The target was a bacterial protein annotated as "Stress response protein, TerZ-and CABP1", possibly a single domain of it: MVDLKAKVILNQKGEEAYISVKQLMVTLKWTANVDLDLMAFYQTKDGRDGGVFSDNFPGGNLGSLNEFPFIQLSGDEGVGAKGGDNEEVLRVTKLDDLAALYICTLNYTDASQKKDSSFSQYDGGITVIDDRGESIGVPLNSTTPGQVAVIAKIDNSSPMGAKLINENSIIDLGTFVNSIPGAKLLVA

The starting binder was a nanobody (VHH) of 125 residues: QVQLQESGGGLVQAGGSLRLSCTTSGFTSSGGVVSWFRQAPGEEREFVGAINLFLDYAYYADSVKGRFTISRDNAKNTFYLQMNSLKTEDTAVYYCAATLKNSGSAYYPENVNYWGQGTQVTVSS

Structure prediction before any mutation:
């Protein structure tokens, strides 16, 4: 069992916790010998859609912390070939303009071969740490096979603050592209 | 130098089928998007469909969805557009197109990096 090292774990779909709107660090960790990609897709409060994910994808980009979208994926590849060093990191320095941010992953090898993935078998999950030191884990524990895991949503549509929500939704690429704001960029 | 060559166009009766080929040279199959566009006389170039080579994922314009299928043969560096249940409104010059990584969405002609010469498809009633 991967250790998410979080004070709070959102174990079930629909569980939620408040987080700061200032700064976040999202870390995807897993122990299986597979190549997962950490991806973020967003909708702004004024209705623009976008994504931050590996620029190995034709429509991908790593983002930026100093200009819109204020979301940046680490430039390191997600393959932890060195004995279980399987980790990808995404940082957010400003959430103010975003209504929603979806934290997603896929197994590139399976997806490119039109195969479903069993994400619960990867022993993985995300940890979200905000600037106040709150740490919240969301495990990849759905047994549903599919191509994309929508792990969590950060909902910033309320004046009460941003919420991290366990989505734990495993869906095919077609459904993902048509239902998640910005996801069309994945297939560009 | 990237080159695209279409073939397989011709005259076909409505309801019939036709397969277009796009042979590529100087273009690696590991990146980018290969797409098909069409243009009828007096009209603008219209997106037909594309295949994302990184994910091996094909997508289509609504007007052809369910009737047209894009596939590839990597050994021959060739992409196919299988056109079934053809209608007279499918009559057009069909273009193969290649869009490189980070050039924007292949849905828009202005983002395309390389065009083929086009092949005429005529659907008669």
């Amino acid at each position: 069992m991967v250790d998410l090292k979080a004070k709070v774990i959102l174990n079930q779909k629909g569980e939620e916790a408040y987080i700061s709107v200032k700064q976040l660090m999202v870390t995807l960790k897993w122990t299986a010998n597979v190549d997962l990609d950490l991806m973020a897709f967003y909708q702004t409060k004024d209705g623009r859609d976008g994504g931050v994910f590996s620029d190995n994808f034709p429509g991908g980009n790593l983002g930026s912390l100093n200009e819109f979208p204020f979301i940046q994926l680490s430039g390191d590849e997600g393959v932890g070939a060195k004995g279980g060093d399987n980790e990808e990191v995404l940082r957010v320095t400003k959430l103010d303009d975003l209504a929603a941010l979806y934290i997603c992953t896929l197994n590139y090898t399976d997806a490119s071969q039109k195969k479903d993935s069993s994400f619960s078998q990867y022993d993985g999950g995300i940890t979200v740490i905000d600037d106040r030191g709150e740490s919240i884990g969301v495990p990849l524990n759905s047994t549903t096979p599919g191509q994309v895991a929508v792990i969590a949503k950060i909902d910033n549509s309320s004046p009460m603050g941003a919420k991290l929500i366990n989505e734990n939704s495993i869906i095919d690429l077609g459904t993902f592209v048509n239902s998640i704001p910005g996801a069309k960029l994945l297939v560009a | 130098q990237v080159q695209l060559q279409e073939s397989g166009g011709g005259l076909v009766q409505a309801g019939g089928s036709l397969r277009l080929s796009c042979t590529t040279s100087g273009f690696t199959s590991s990146g980018g998007v290969v797409s098909w566009f069409r243009q009828a006389p007096g009209e603008e170039r219209e997106f037909v469909g594309a295949i994302n080579l990184f994910l091996d994922y094909a997508y289509y314009a609504d007007s052809v969805k369910g009737r047209f299928t894009i596939s590839r043969d990597n050994a021959k560096n060739t992409f196919y557009l299988q056109m079934n249940s053809l209608k007279t409104e499918d009559t057009a010059v069909y273009y193969c197109a290649a869009t490189l990584k980070n050039s924007g969405s292949a849905y828009y002609p202005e983002n395309v990096n390389y065009w083929g010469q086009g092949t005429q498809v005529t659907v008669s009633s």

The site on the target combined a loop containing Asn56, Phe57 and Pro58 with a helix bearing Tyr108, Ala111 and Ser112, followed by Lys114. It extended over a largely nonpolar helical surface, including Leu173, Val177, Leu186 and Val187, to the terminal Ala188. The nanobody met it mainly through CDR2, assisted by CDR1 and CDR3.

All structures and binding effects were computed predictions, and none was measured experimentally. Residues are numbered sequentially along each chain, not by an antibody scheme. The parent sequence for each mutant was the best design up to that point.

## F54K

The CDR2 change F54K gave a poorer predicted binder than the starting sequence and was not kept. Phe54 had rested against target Asn56, Phe57, Pro58 and Tyr108, with a backbone hydrogen bond to Tyr108. Lysine retained only the packing against Tyr108, suggesting that in this background a flexible chain bridged loop and helix less well than a ring.

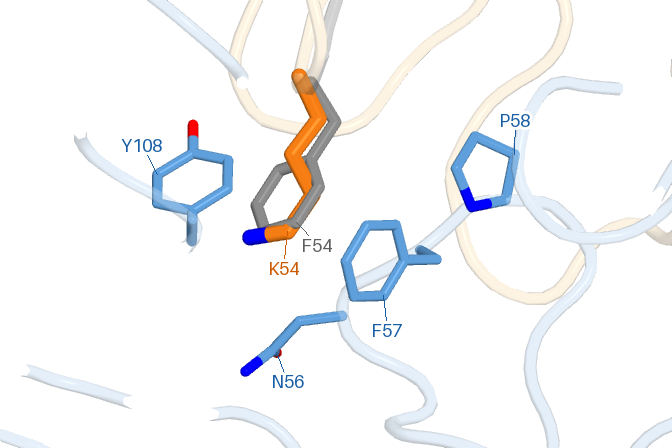
F54K beside target Asn56, Phe57, Pro58 and Tyr108, with the old side chain gray, the new one orange and target residues blue. Each close-up shows one of several predicted models, with close polar atoms joined by dashes; a bond that most other predictions lack is treated as absent in the text.

## A106F

With A106F in CDR3, the mutant ranked far lower than the parent sequence. Ala106 had only grazed target Ala188, and the mutant could not be placed reliably on the target. There may have been too little room for a ring.

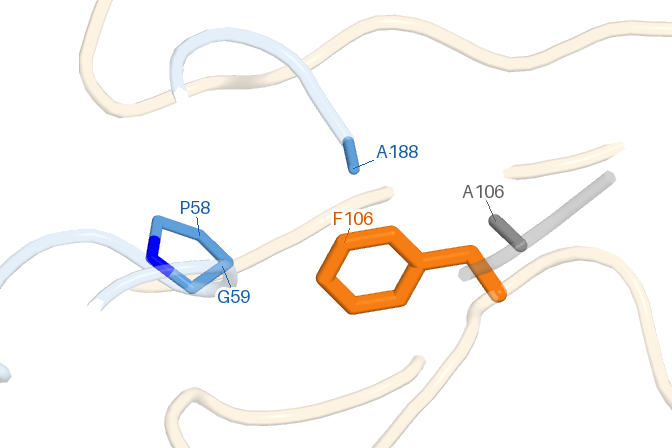
A106F near target Pro58, Gly59 and Ala188.

## L55V

L55V in CDR2 was predicted to impair binding severely. Leu55 had lain against target Phe57, Tyr108 and Leu186. Valine is shorter and branches nearer the backbone, so it may have fitted these residues poorly, although no dependable model of the complex emerged.

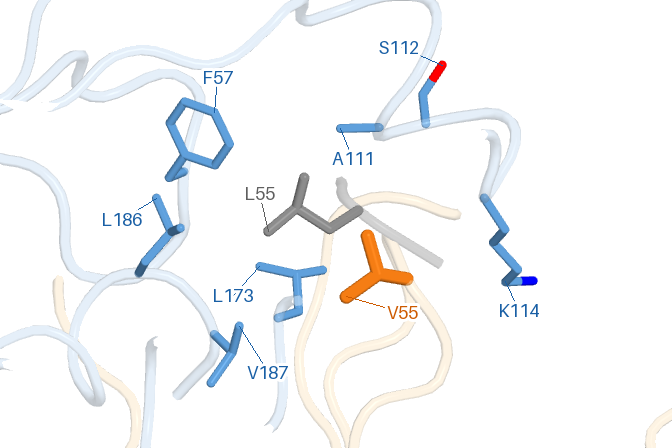
L55V among target Phe57, Ala111, Leu173 and Leu186.

## K101Y, N102R and A106I

Together, the CDR3 changes K101Y, N102R and A106I scored far below the parent sequence. Binder Lys101 had touched target Asn56 and Pro58, Asn102 had hydrogen-bonded to Pro58 backbone to backbone, and Ala106 had lain at the edge of the interface. The mutant's placement was uncertain, and no single change could be blamed.

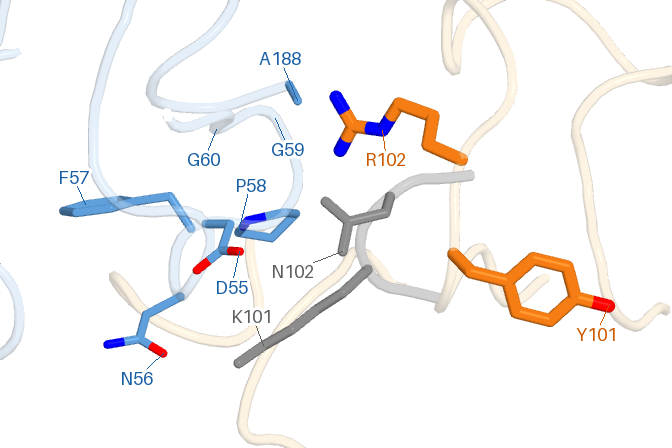
N102R and K101Y laid onto the parent's pose, beside target residues Asp55 to Gly60.

## N52S, Y57I and Y59T

The CDR2 combination N52S, Y57I and Y59T ranked about level with the parent sequence, which was retained. Ser52 still touched target Val187 but lacked the asparagine's hydrogen bond, while Ile57 preserved the packing against target Leu173 and Val187. Thr59 met Val187 instead of bonding to target Ala188. The nanobody shifted, and its Ser105 formed a hydrogen bond to the Ala188 backbone, perhaps offsetting the losses.

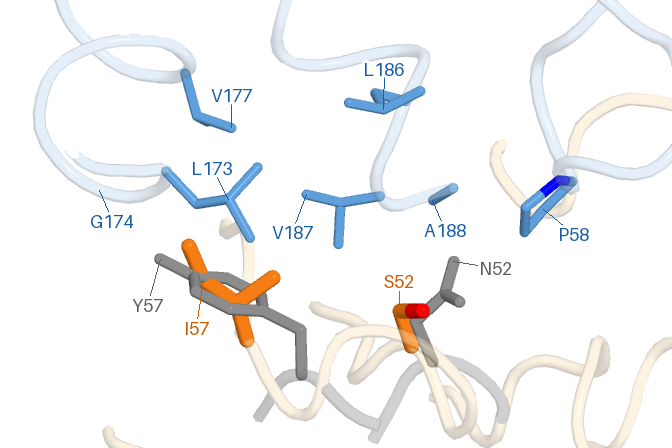
Y57I and N52S with target Pro58, Leu173 and Val187.

## N52I, F54I and Y57G

A mutant carrying N52I, F54I and Y57G was far inferior by the score. It lacked the amide that had bonded to the backbone of target Val187, the ring against target Phe57 and Tyr108, and the ring against target Leu173. No trustworthy pose was found, plausibly because so much of the CDR2 surface was altered at once.

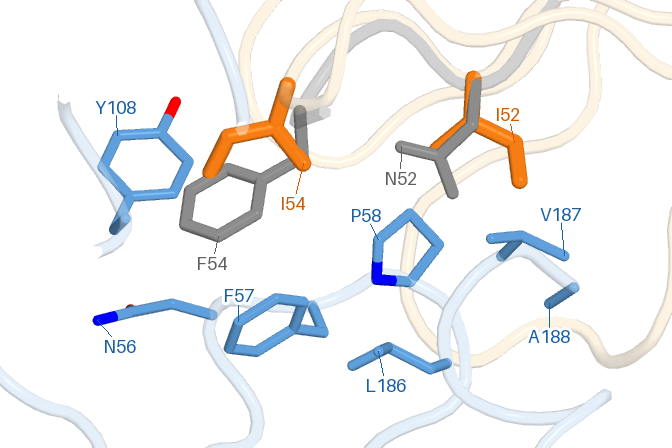
F54I and N52I superimposed on the parent's pose, near target Phe57, Pro58, Tyr108 and Val187.

## F54W

F54W produced a better predicted binder, which became the parent sequence. As the nanobody shifted, Trp54 kept target Phe57 and Tyr108, left Asn56 and Pro58, and reached Ala111 and Ser112. Binder Asp56 also gained a salt bridge to target Lys114. Broader coverage of the helix and this charge pair may have outweighed the lost backbone hydrogen bond to Tyr108.

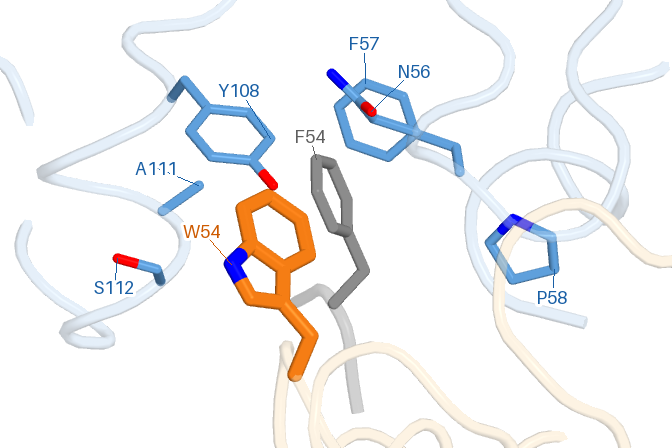
F54W with target Phe57, Tyr108, Ala111 and Ser112.

## V33S

The CDR1 change V33S scored far below the new parent sequence. Val33 had leaned on the ring of target Pro58, a nonpolar surface for which a small hydroxyl side chain was probably a poor partner. The mutant had no reliably modelled binding position.

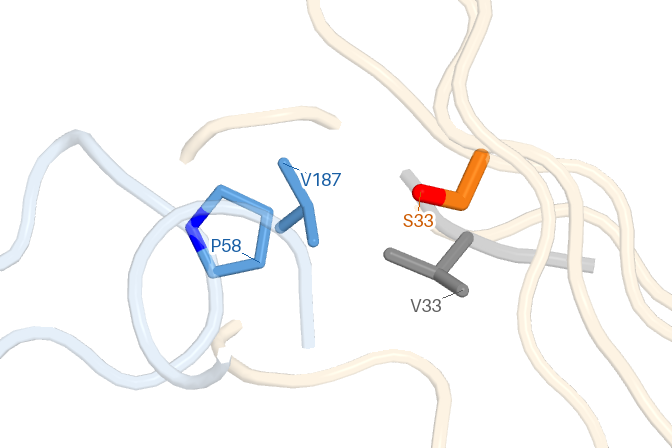
V33S beside target Pro58 and Val187.

## V33K, W54K and Y107L

Combining V33K, W54K and Y107L was predicted to impair binding greatly. Charged chains replaced both the valine against target Pro58 and the tryptophan against the Tyr108 helix, while the CDR3 tyrosine had only brushed target Lys184 and Ala188. Without a credible pose, contacts could not show which change mattered.

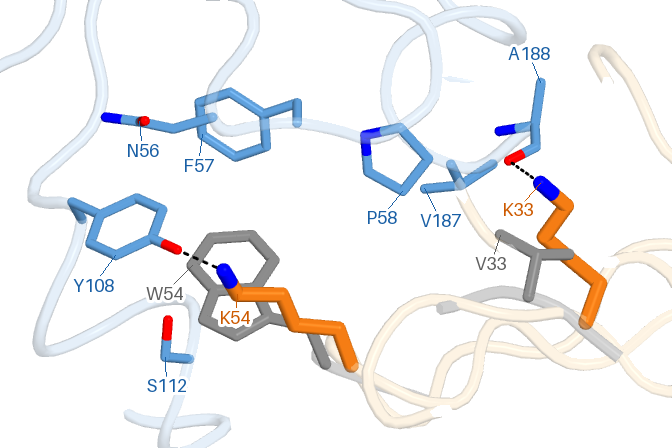
W54K and V33K near target Phe57, Pro58 and Tyr108.

## V33A, W54R and Y107L

The mutant with V33A, W54R and Y107L ranked higher and was carried forward as the parent sequence. Ala33 stayed on target Pro58. Arg54 lay along target Asn56, Phe57 and Tyr108 and restored the backbone hydrogen bond to Tyr108, while Leu107 settled against target Lys184 and Ala188. Binder Asn52 and Gly104 gained hydrogen bonds to the target backbone, though the salt bridge to Lys114 disappeared. The gain could not be assigned to one change.

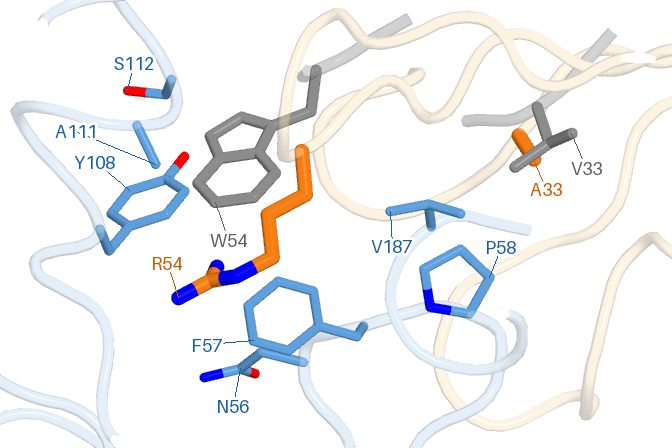
W54R and V33A with target Asn56, Phe57, Pro58 and Tyr108.

## L55I

By the score, L55I was inferior to the parent sequence. Isoleucine kept target Phe57 but traded Tyr108 for Ala111 and Leu173, and binder Arg54 lost its backbone hydrogen bond to Tyr108. As with valine, branching near the backbone seemed to suit this position poorly, even though the salt bridge to target Lys114 returned.

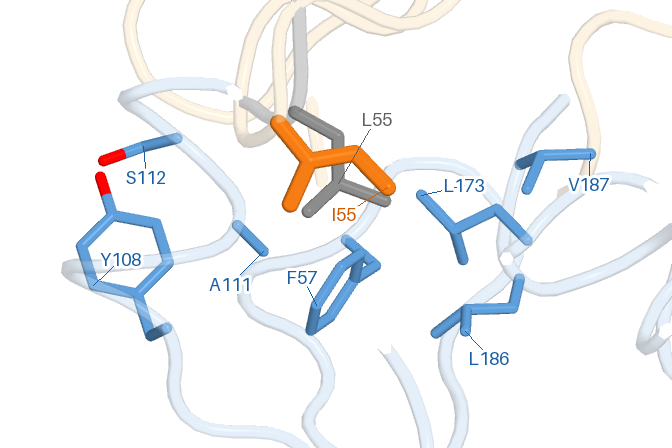
L55I among target Phe57, Tyr108, Ala111 and Leu173.

## R54K

R54K left predicted binding essentially unchanged, and arginine was retained. Lysine reproduced its contacts with target Asn56, Phe57 and Tyr108, although binder Lys101 let go of Asn56. This mutant differed from the V33K, W54K and Y107L mutant only at position 33, which implicated Lys33 in that earlier decline.

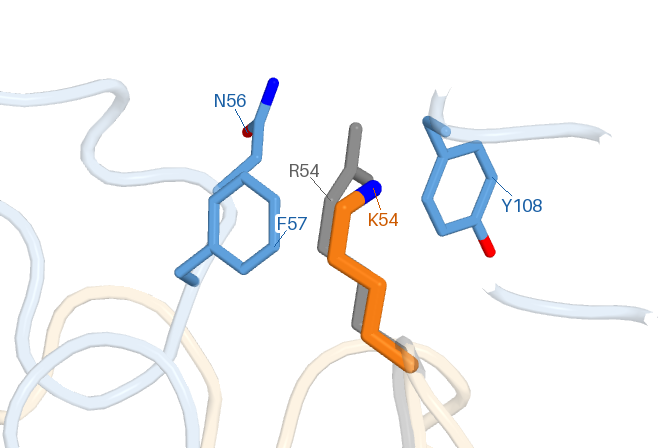
R54K against target Asn56, Phe57 and Tyr108.

## Y57H, Y59W and L107Y

Y57H, Y59W and L107Y together made a far poorer predicted binder. Binder Tyr57 had covered target Leu173 and Val187, and Tyr59 and Leu107 had shared the surface around target Lys184 and Ala188. A more polar ring and bulkier neighbours may have spoiled this fit, but the mutant's pose was too uncertain to tell.

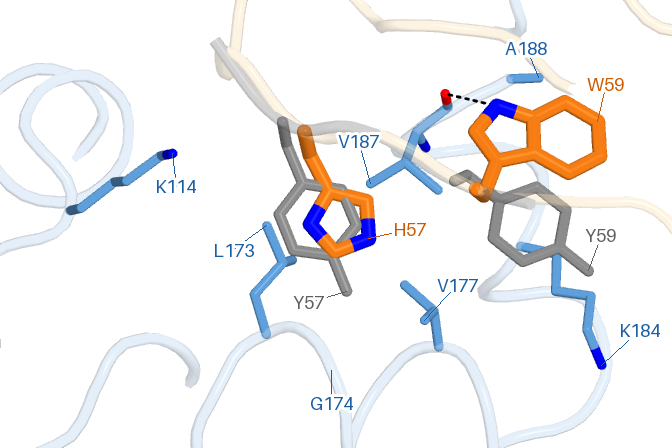
Y59W and Y57H near target Leu173, Val177, Lys184 and Val187.

## R54T, Y57I and L107S

The set R54T, Y57I and L107S ranked far lower than the parent sequence and yielded no convincing complex. Ile57 had been tolerated in another combination, so suspicion fell, without proof, on the shortened side chains at 54 and 107, whose predecessors had reached target Tyr108 and Lys184 respectively.

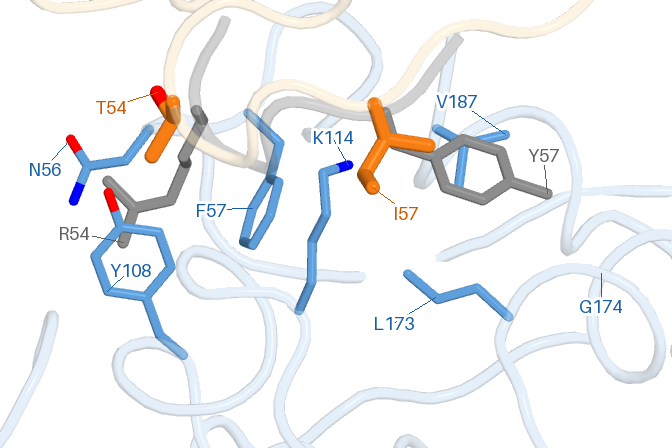
Y57I and R54T laid onto the parent's pose, with target Phe57, Tyr108, Leu173 and Val187.

## R54Y, S103L and G104L

With R54Y, S103L and G104L, the nanobody scored far below the parent sequence. Tyr54 preserved the arginine's contacts and added target Pro58, and Leu103 reached target Ala188. Leu104, however, lost the glycine's backbone hydrogen bond to Pro58, and in the shifted pose binder Ala33 also left that proline. CDR3 may have needed glycine's flexibility, though that change was not tested alone.

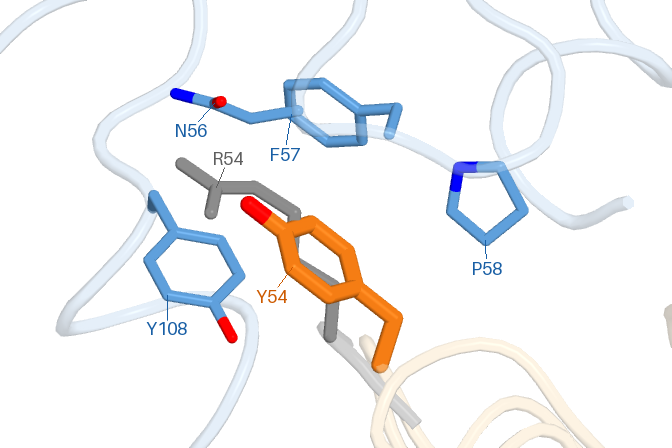
R54Y beside target Asn56, Phe57, Pro58 and Tyr108.

## A33V

A33V was predicted to improve binding, and this mutant became the parent sequence. Both side chains touched target Pro58, but valine probably covered its ring more fully. Binder Arg54 moved from target Asn56 and Phe57 toward Ser112, binder Leu55 gained target Ala111, and the salt bridge to target Lys114 formed again.

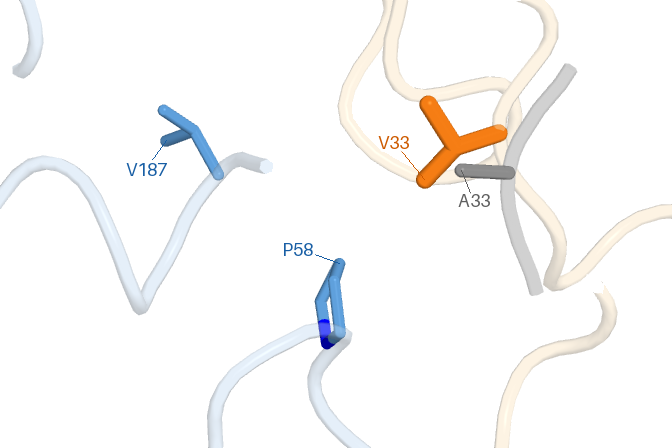
A33V with target Pro58 and Val187.

## V33R

V33R was far inferior to the parent sequence by the score. Arginine still touched target Pro58 and added a hydrogen bond to the backbone of target Ala188, while binder Leu55 and Tyr59 lost target Ala111 and Val177 respectively. These exchanges did not readily explain so large a decline; the cost of confining a long, charged chain may have contributed.

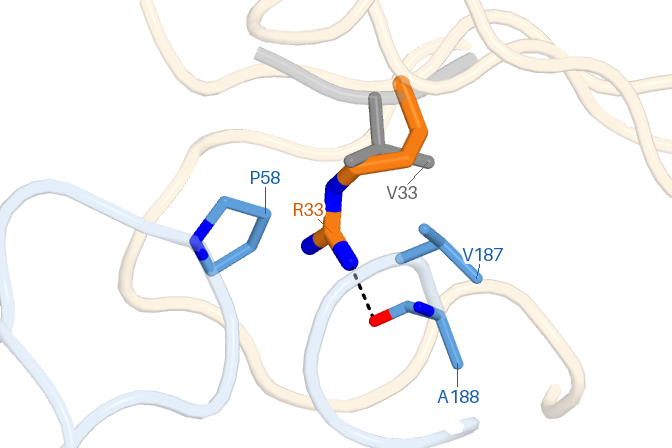
V33R near target Pro58, Val187 and Ala188.

## What the predictions favored

The best design overall came from the A33V step: QVQLQESGGGLVQAGGSLRLSCTTSGFTSSGGVVSWFRQAPGEEREFVGAINLRLDYAYYADSVKGRFTISRDNAKNTFYLQMNSLKTEDTAVYYCAATLKNSGSALYPENVNYWGQGTQVTVSS

It differed from the start only by F54R and Y107L, ranked far higher, and had a confidently modelled interface.

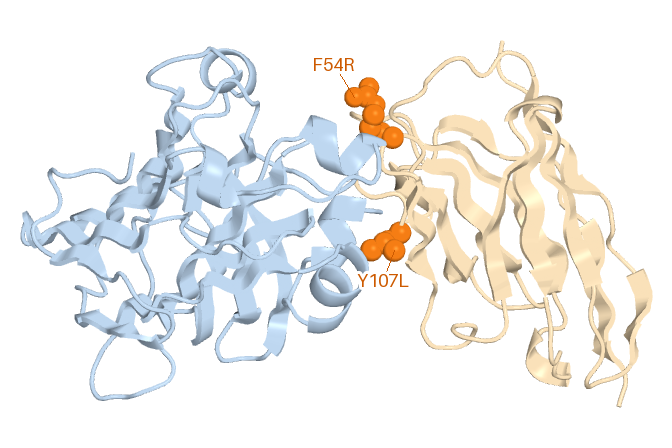
The final complex, with the target pale blue, the binder pale orange and the side chains changed by F54R and Y107L as orange spheres.

CDR2 carried much of the interface. The predictions favored a long or large side chain at binder position 54 against target Tyr108: tryptophan ranked above phenylalanine, and arginine served in the best design, whereas lysine matched arginine in one background and fell below phenylalanine in another. Leucine was preferred at 55. Binder Asn52 hydrogen-bonded to the backbone of target Val187, binder Asp56 paired with target Lys114, and binder Tyr57 and Tyr59 covered the target surface from Leu173 to Ala188, although smaller residues at 52, 57 and 59 were tolerated together.

Outside CDR2, the predictions favored a compact nonpolar residue at 33 against target Pro58, with valine above alanine. In the best design, CDR3 offered Leu107 to target Lys184 and Ala188, while its small Ser105 and Ala106 hydrogen-bonded to the target backbone. The predictions argued against polar or charged residues at 33, β-branched residues at 55, an aromatic ring at 106 and, less certainly, added bulk at positions 101 to 104.